# Nanobody mutants against a Salinimicrobium cysteine-rich secretory protein

Target, a cysteine-rich secretory protein family protein from Salinimicrobium (possibly a single domain): MACSEDAIEEDSFLPPVSEYSLLEVELLGLVNNYRKDHGMAELGRLQEISQQAQLHSLHMAGAKEICHHNFGSRLKALKEQVGAKAMGENVAQGYRTSEAFFKAWLNSPHHKKIMEEENTHFGISAIQAEDKTYVTLIFIRK

Starting nanobody, numbered sequentially along its chain: DVQLQESGGGLVQAGGSLRLSCAASGSIDDLLLIGWWRQAPGKEREFVARILFAAKPSLADSVKGRFTISIDSAENTLALQMNRLKPEDTAVYYCFAILNSFYWGQGTQVTVSS

Co-folded model of the target and the binder:
Amino acid sequence: MACSEDAIEEDSFLPPVSEYSLLEVELLGLVNNYRKDHGMAELGRLQEISQQAQLHSLHMAGAKEICHHNFGSRLKALKEQVGAKAMGENVAQGYRTSEAFFKAWLNSPHHKKIMEEENTHFGISAIQAEDKTYVTLIFIRK
Amino acid sequence: DVQLQESGGGLVQAGGSLRLSCAASGSIDDLLLIGWWRQAPGKEREFVARILFAAKPSLADSVKGRFTISIDSAENTLALQMNRLKPEDTAVYYCFAILNSFYWGQGTQVTVSS
């Protein structure tokens, strides 16, 4: 199920991404702990990635559904902003804890593969809209 | 990597107090999260208290009103002040941090006698 390309694209009134929420901090840590435990490189954070994740989480929250719309535009922006050469993206909604989001992705072969790919940096945004939380986790290789 | 070293554990009577300290090898102000977990014999580790980005502390319901968590930036240490201790608080207390991934201390034993 995919959402419209007409979703919200403004970020002018959002908190800075350097002020990650508890859920965001825990999810980033869970992913890196998983990677470290499985012999993979730990990923660095880039604010620019979390800004793209924030725009997409707002888009999904507005549409009330998860999707990968505008994936190409996010990749283009990150190529221009931070020199990204490749990008992966995991999205989810409706769980209440960082562990639940992480387990959902780990139990999906496609999402698990994205968390395991050879990347260098990641970023995240979790947006709570009424009774649901929408999460976008983006990985890049620089 | 972050190295964490706990101190201040020991034996105390019910109703008493202890203050735990955690020293970090790097600046605590650079961490995304630092806090305390505990593990009683035969039980899983459970959350006690944390500080996110030096923001408002969060404490587990079971210790609210009795425990206080704080950072001393000058000493680069995390503290857990534990008051009105109960036998149920008996556990190994672990310092825990997130920078890029998870980091744990080796733990310090707290024993509350009835």

All structures and binding outcomes here are computed predictions, and none has been measured.

## CDR3 and its neighbors on the target helix

Q: With the starting nanobody as the template, what do R50Y in CDR2 and F102E in CDR3 do?

A: The pair is computed to be strongly unfavorable. In the template, R50 rests on target L22, and F102 covers target G29, L30 and N33. The mutant has no reliable binding pose. A carboxylate probably suits the largely nonpolar G29/L30 patch poorly, though R50Y may share the blame.

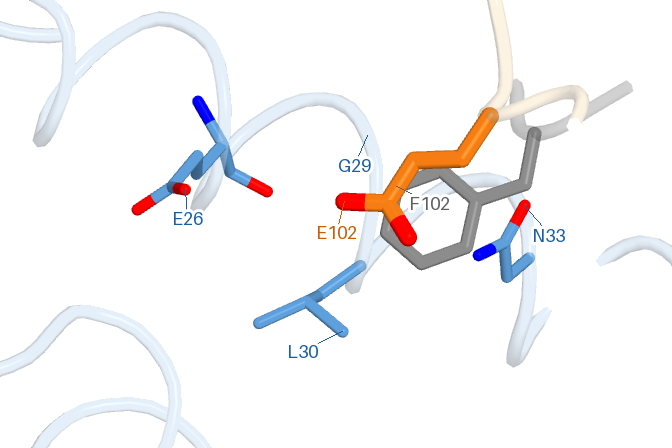
F102E is shown near target E26, G29, L30 and N33, with the old side chain gray, the new one orange and target residues blue. Throughout, dashed lines are the polar contacts of just the one model drawn; a bond that most other predictions lack is treated as absent in the text.

Q: How do the CDR3 mutations L99E and N100R fare together?

A: They are computed to be favorable, and this mutant becomes the template. N100 hydrogen-bonds to target N32 and E42. R100 keeps the backbone bond to N32, bonds to the backbone of E42 and lies against E42 and L43. E99 only grazes target R45, where L99 has a backbone hydrogen bond. Arginine's reach along the target loop is a plausible source of the gain, but neither mutation is tested alone.

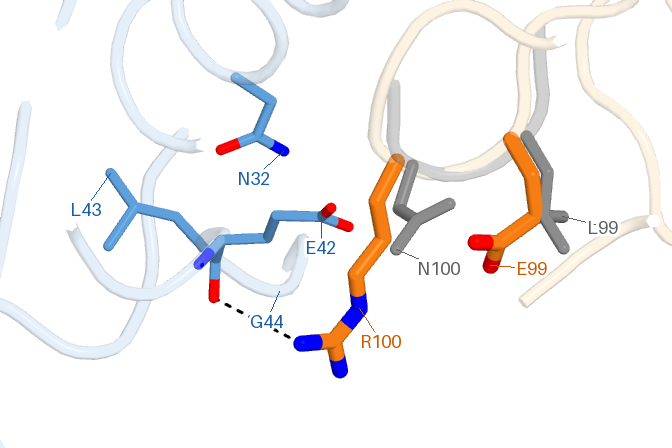
N100R and L99E are shown with target N32, E42, L43 and G44.

Q: What follows from I98A and R100K, both in CDR3?

A: This combination is computed to be highly unfavorable, with no dependable pose. Alanine removes most of the side chain that meets target V25 and E26. Lysine keeps the charge at 100 but lacks arginine's flat, hydrogen-bonding guanidinium group. Either loss could matter.

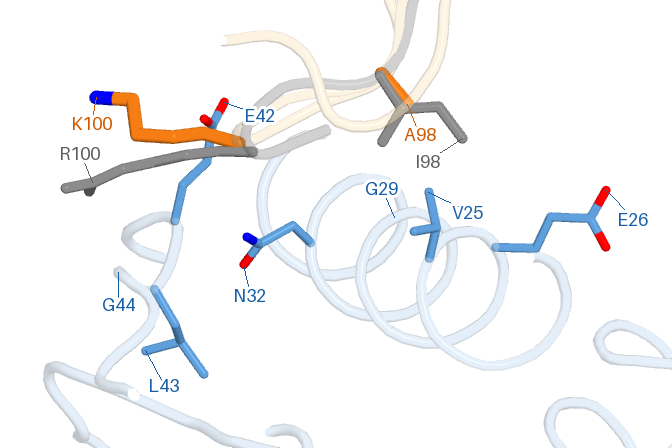
R100K and I98A are laid onto the template's pose near target V25, E26, N32, E42 and L43.

Q: What about L33F in CDR1 with R100E in CDR3?

A: The mutant is computed to be very unfavorable and finds no convincing pose. A ring may crowd target V25, which binder L33 contacts in the template. Glutamate at 100 would also bring a negative charge beside target E42. The two effects cannot be separated.

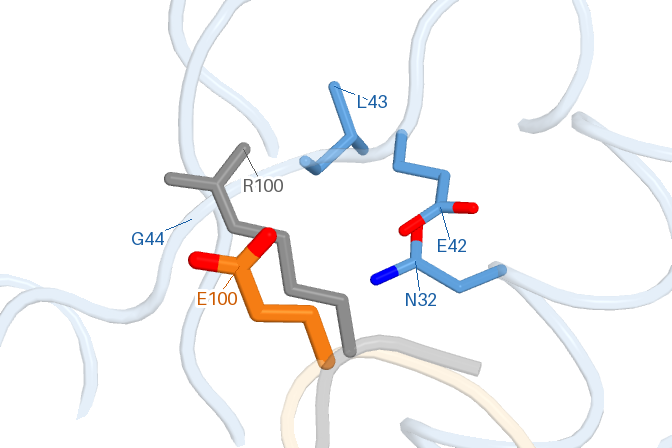
R100E is shown with target N32, E42, L43 and G44.

Q: How does the template respond to L32Q in CDR1 and S101L in CDR3?

A: The change is computed to be strongly unfavorable, leaving the pose uncertain. Binder L32 lies against target V25 and R45, while S101 sits on target N32 and N33 and hydrogen-bonds to K36 and E42. The pair puts a polar group at a packing site and a bulky nonpolar group at a polar one, so both may be mismatched.

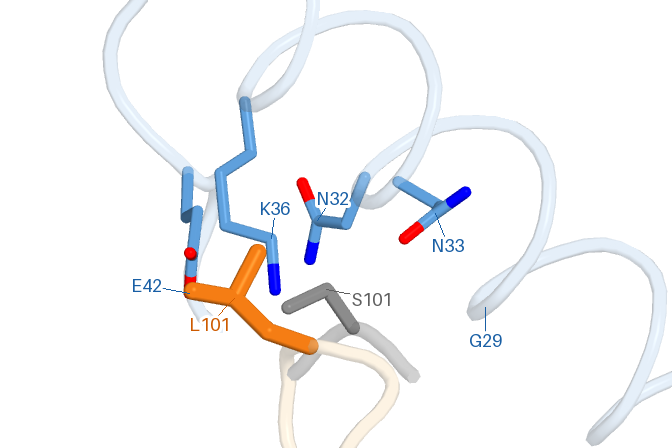
S101L is laid onto the template's pose among target G29, N32, N33, K36 and E42.

Q: What does S101T do by itself in CDR3?

A: It is computed to be unfavorable. T101 still touches target N32, but trades serine's hydrogen bonds to K36 and E42 for bonds to N33. Binder E99 gains a salt bridge to target R45, while R100 loses its bond to the E42 backbone and its contact with L43. The added methyl group seems to shift the loop at its neighbor's expense.

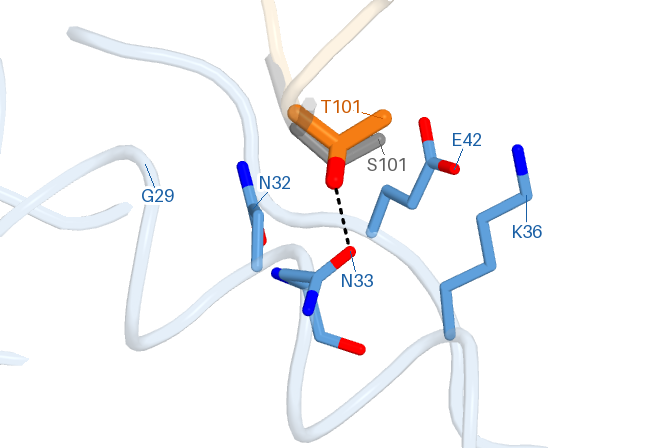
S101T is shown with target G29, N32, N33, K36 and E42.

Q: And I98V, also in CDR3?

A: Valine is computed to be unfavorable here. I98 reaches target V25 and E26, whereas V98 reaches only V25. A new salt bridge between binder K56 and target E19 does not make up the difference. Isoleucine's extra carbon probably fills the space against the helix better.

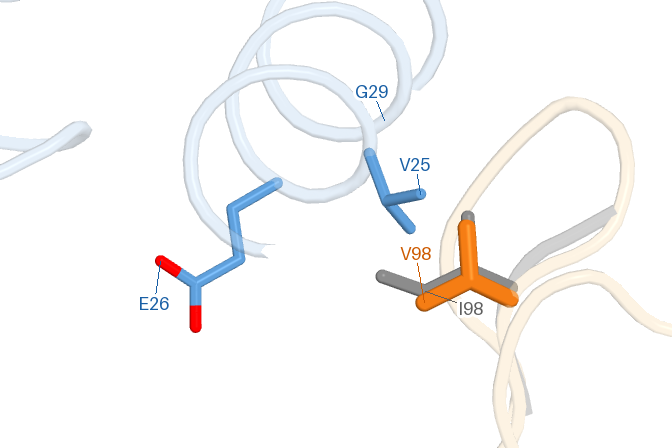
I98V is shown beside target V25, E26 and G29.

## The rim of the interface and CDR2

Q: What is the effect of P57I in CDR2 together with Y103L in CDR3?

A: The pair is computed to be favorable, and both mutations enter the template. Position 57 has no consistent target contact before or after. Y103 just brushes target K36 and E42, and L103 makes no lasting contact. The contacts do not explain this gain.

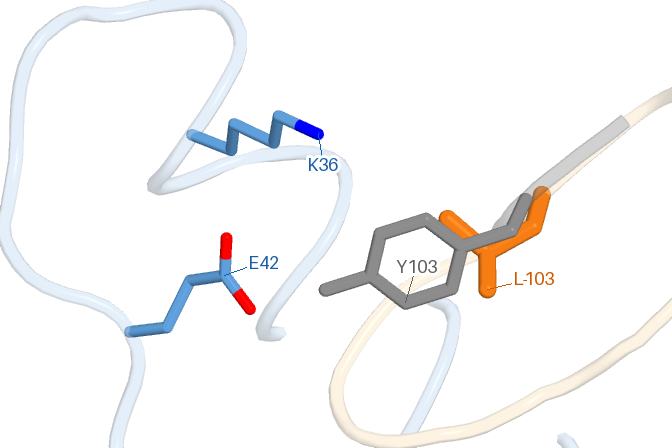
Y103L is shown near target K36 and E42.

Q: What happens with F53Q in CDR2?

A: This mutation is computed to be favorable and is carried into the template. F53 lies against target E19, Y20 and V25. Q53 keeps the Y20 contact and hydrogen-bonds to that residue's backbone, while binder L52 gains contact with target S21. A slimmer, more flexible side chain may let CDR2 settle better against this target loop.

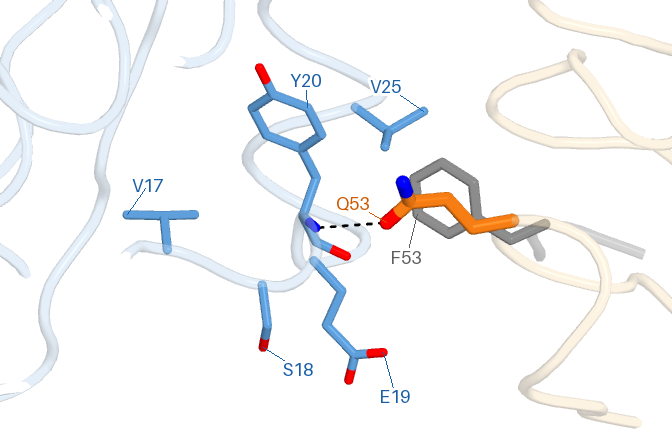
F53Q is shown with target V17, S18, E19, Y20 and V25.

## The center of CDR3 and the V25 patch

Q: How does R100W in CDR3 compare with the template?

A: Tryptophan is computed to be strongly unfavorable. It retains the backbone bond to target N32 and covers E42, L43 and G44, and binder Q53 gains a bond to the backbone of target S18. However, arginine's bond to the E42 backbone disappears, as does the positive charge beside that acidic residue. Polar complementarity appears to matter more here than surface covered.

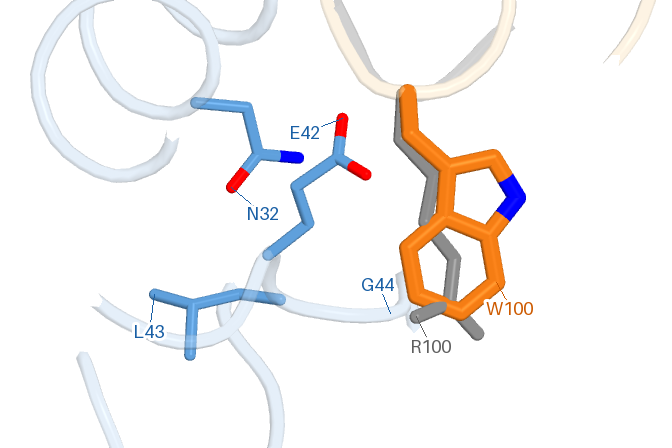
R100W is shown with target N32, E42, L43 and G44.

Q: What comes of L32Y in CDR1 combined with I98N in CDR3?

A: Together they are computed to be very unfavorable, and no trustworthy pose emerges. Binder L32 and I98 both contact target V25 in the template. A large ring on one side and a polar amide on the other probably disrupt this aliphatic packing, though their shares are unknown.

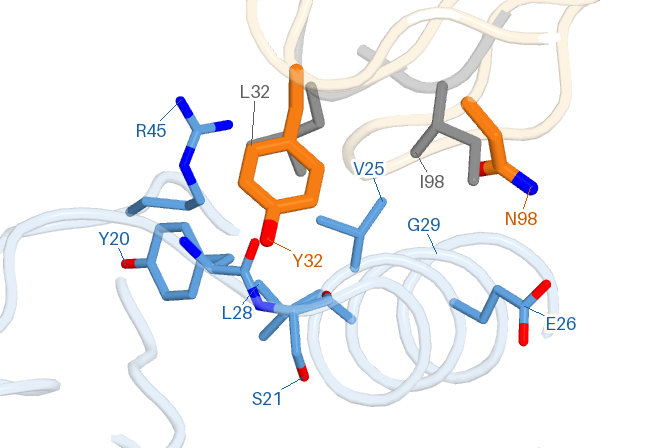
L32Y and I98N are laid onto the template's pose near target Y20, V25, E26, G29 and R45.

Q: What do I98T and E99D do in CDR3?

A: They are computed to be unfavorable. T98 only skims target V25 and G29, while D99 keeps the backbone bond that E99 makes to target R45 in this template. Elsewhere, binder Q53 bonds to the backbone of target S18, binder D1 loses its like-charge approach to target E42, and binder L52 leaves target S21. Looser packing at 98 would agree with the valine mutant, but E99D may contribute.

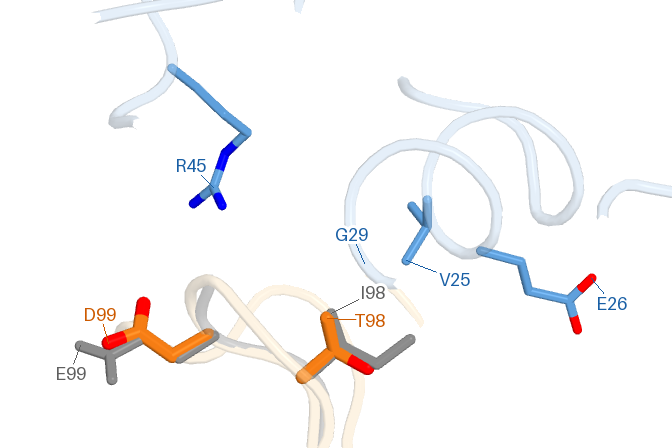
I98T and E99D are shown with target V25, E26, G29 and R45.

Q: How does F102L in CDR3 fare on its own?

A: It is computed to be highly unfavorable. L102 still meets target G29 and N33 and adds a backbone bond to N33, but it no longer reaches L30. Glycine leaves an open spot on a helix surface, and a broad ring probably covers that spot and the adjoining leucine better than a branched chain does.

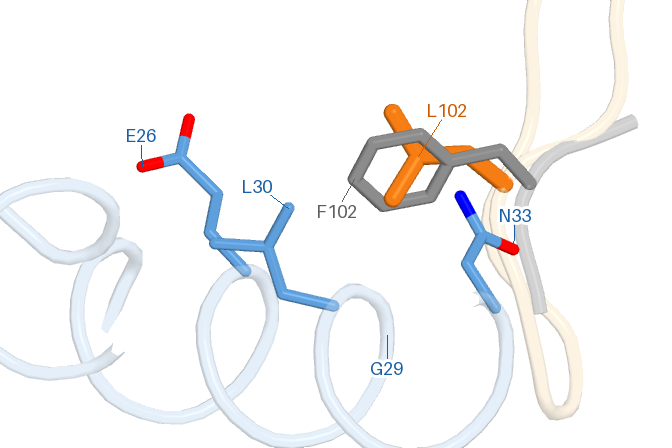
F102L is shown against target E26, G29, L30 and N33.

## Across the three binding loops

Q: What is the result of Q53L in CDR2?

A: Leucine is computed to be about neutral, and the template keeps Q53. L53 gives up the hydrogen bond to the backbone of target Y20 and lies against E19 and Y20. That bond therefore looks dispensable, and the earlier gain may owe more to removing the phenylalanine ring.

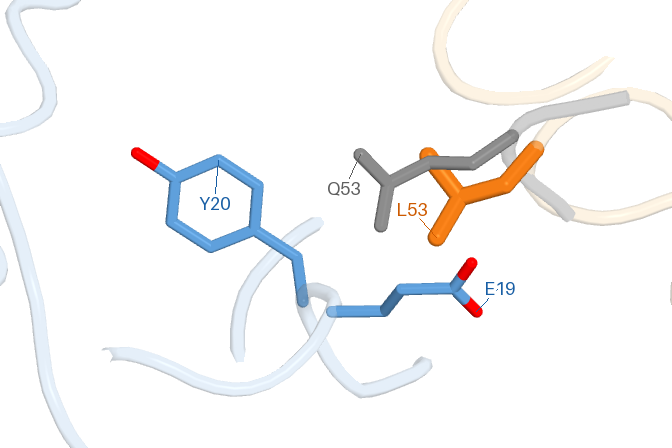
Q53L is shown beside target E19 and Y20.

Q: What about R50H in CDR2 alongside I98K in CDR3?

A: The combination is computed to be strongly unfavorable, with no credible pose. Histidine may be too short to reproduce R50's contact with target L22. Lysine brings a charge to the nonpolar contact with target V25, which is likely costly even with target E26 nearby. Neither effect is isolated.

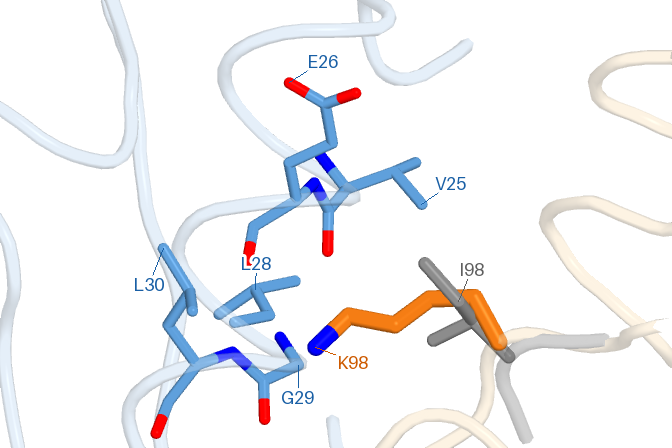
I98K is laid onto the template's pose near target V25, E26, L28, G29 and L30.

Q: How do L32N in CDR1 and S101D in CDR3 turn out?

A: This mutant is computed to be very unfavorable, and its placement is unresolved. Asparagine offers less nonpolar surface than leucine to target V25 and R45. Aspartate may crowd target N32 and N33, where serine sits, and its charge would lie near target E42. Either could be responsible.

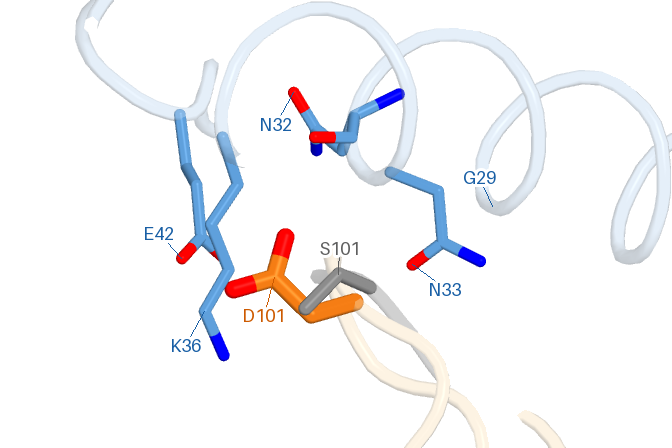
S101D is laid onto the template's pose among target G29, N32, N33, K36 and E42.

Q: What do L32T in CDR1 and R100Q in CDR3 do?

A: They are computed to be strongly unfavorable. T32 keeps contact with target V25 and R45 and adds a hydrogen bond to R45. Q100 still bonds through its backbone to target N32 and touches E42, but its other bond moves from the E42 backbone to that of L43. In CDR2, L52 and Q53 lose their packing on target S21 and Y20, respectively. The new bonds seem not to offset the lost charge and packing, though the cost cannot be assigned to one mutation.

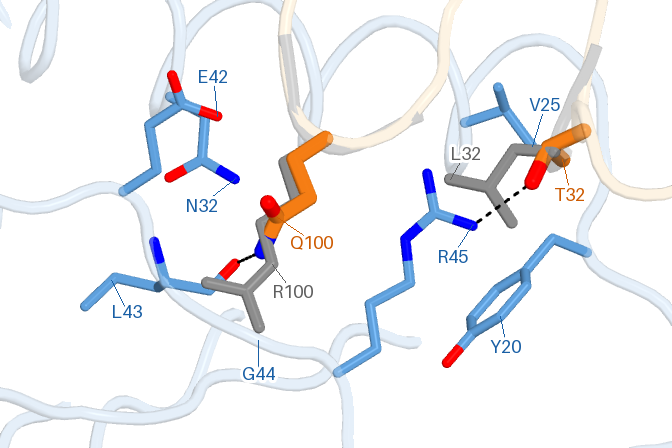
R100Q and L32T are shown with target Y20, V25, N32, E42, L43 and R45.

Q: What is the effect of L52D in CDR2 with F102Y in CDR3?

A: The pair is computed to be highly unfavorable and yields no reliable pose. Aspartate puts a charge where L52 meets target S21, L22 and V25, a mostly nonpolar surface. Tyrosine keeps the ring over target G29, L30 and N33 but adds a hydroxyl. L52D is the more drastic chemical change, yet F102Y cannot be cleared.

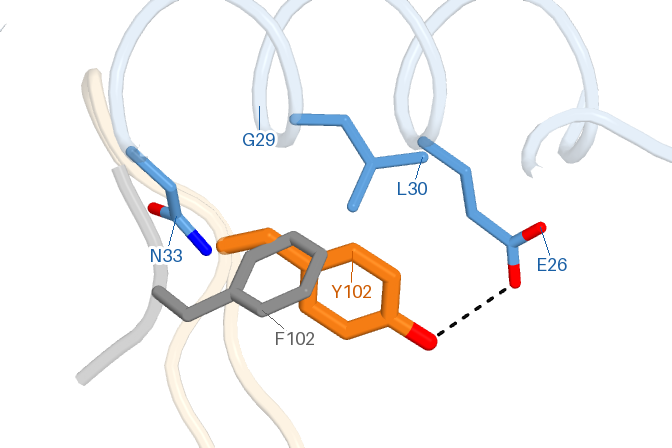
F102Y is shown with target E26, G29, L30 and N33.

## The assembled interface

The best design carries F53Q, P57I, L99E, N100R and Y103L. Together these are computed to be strongly favorable relative to the start, and the interface is predicted with confidence.

Its sequence is: DVQLQESGGGLVQAGGSLRLSCAASGSIDDLLLIGWWRQAPGKEREFVARILQAAKISLADSVKGRFTISIDSAENTLALQMNRLKPEDTAVYYCFAIERSFLWGQGTQVTVSS

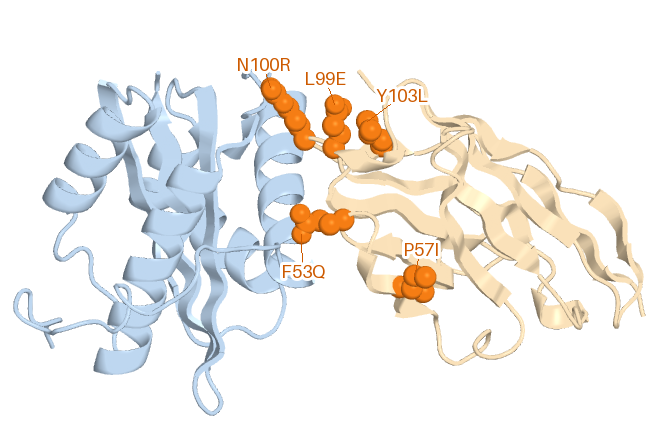
The final complex is shown with the target pale blue, the binder pale orange and the side chains that differ from the start as orange spheres.

## What this target wants from a binder

The predictions favor nonpolar packing along the target helix. Binder L32, L33, L52 and I98 gather around target V25, with R50 and L52 on target L22. Isoleucine is preferred to valine at 98, and phenylalanine to leucine at 102, over target G29 and L30. Positions 32, 33, 50 and 52 change only in paired mutants, so the case for their exact residues is less certain.

Toward target N32, N33, E42 and L43, the predictions favor a small serine at 101 and an arginine at 100 that bonds to the E42 backbone. Position 99 meets target R45 through a backbone bond, and its side-chain preference is unsettled. Beside target Y20, glutamine and leucine serve about equally at 53.

The changes to avoid, as modelled, are charged or polar groups around target V25, a smaller side chain at 98 or 102, added bulk at 101, and replacement of R100. An extra hydrogen bond or salt bridge does not rescue mutants that give up these features.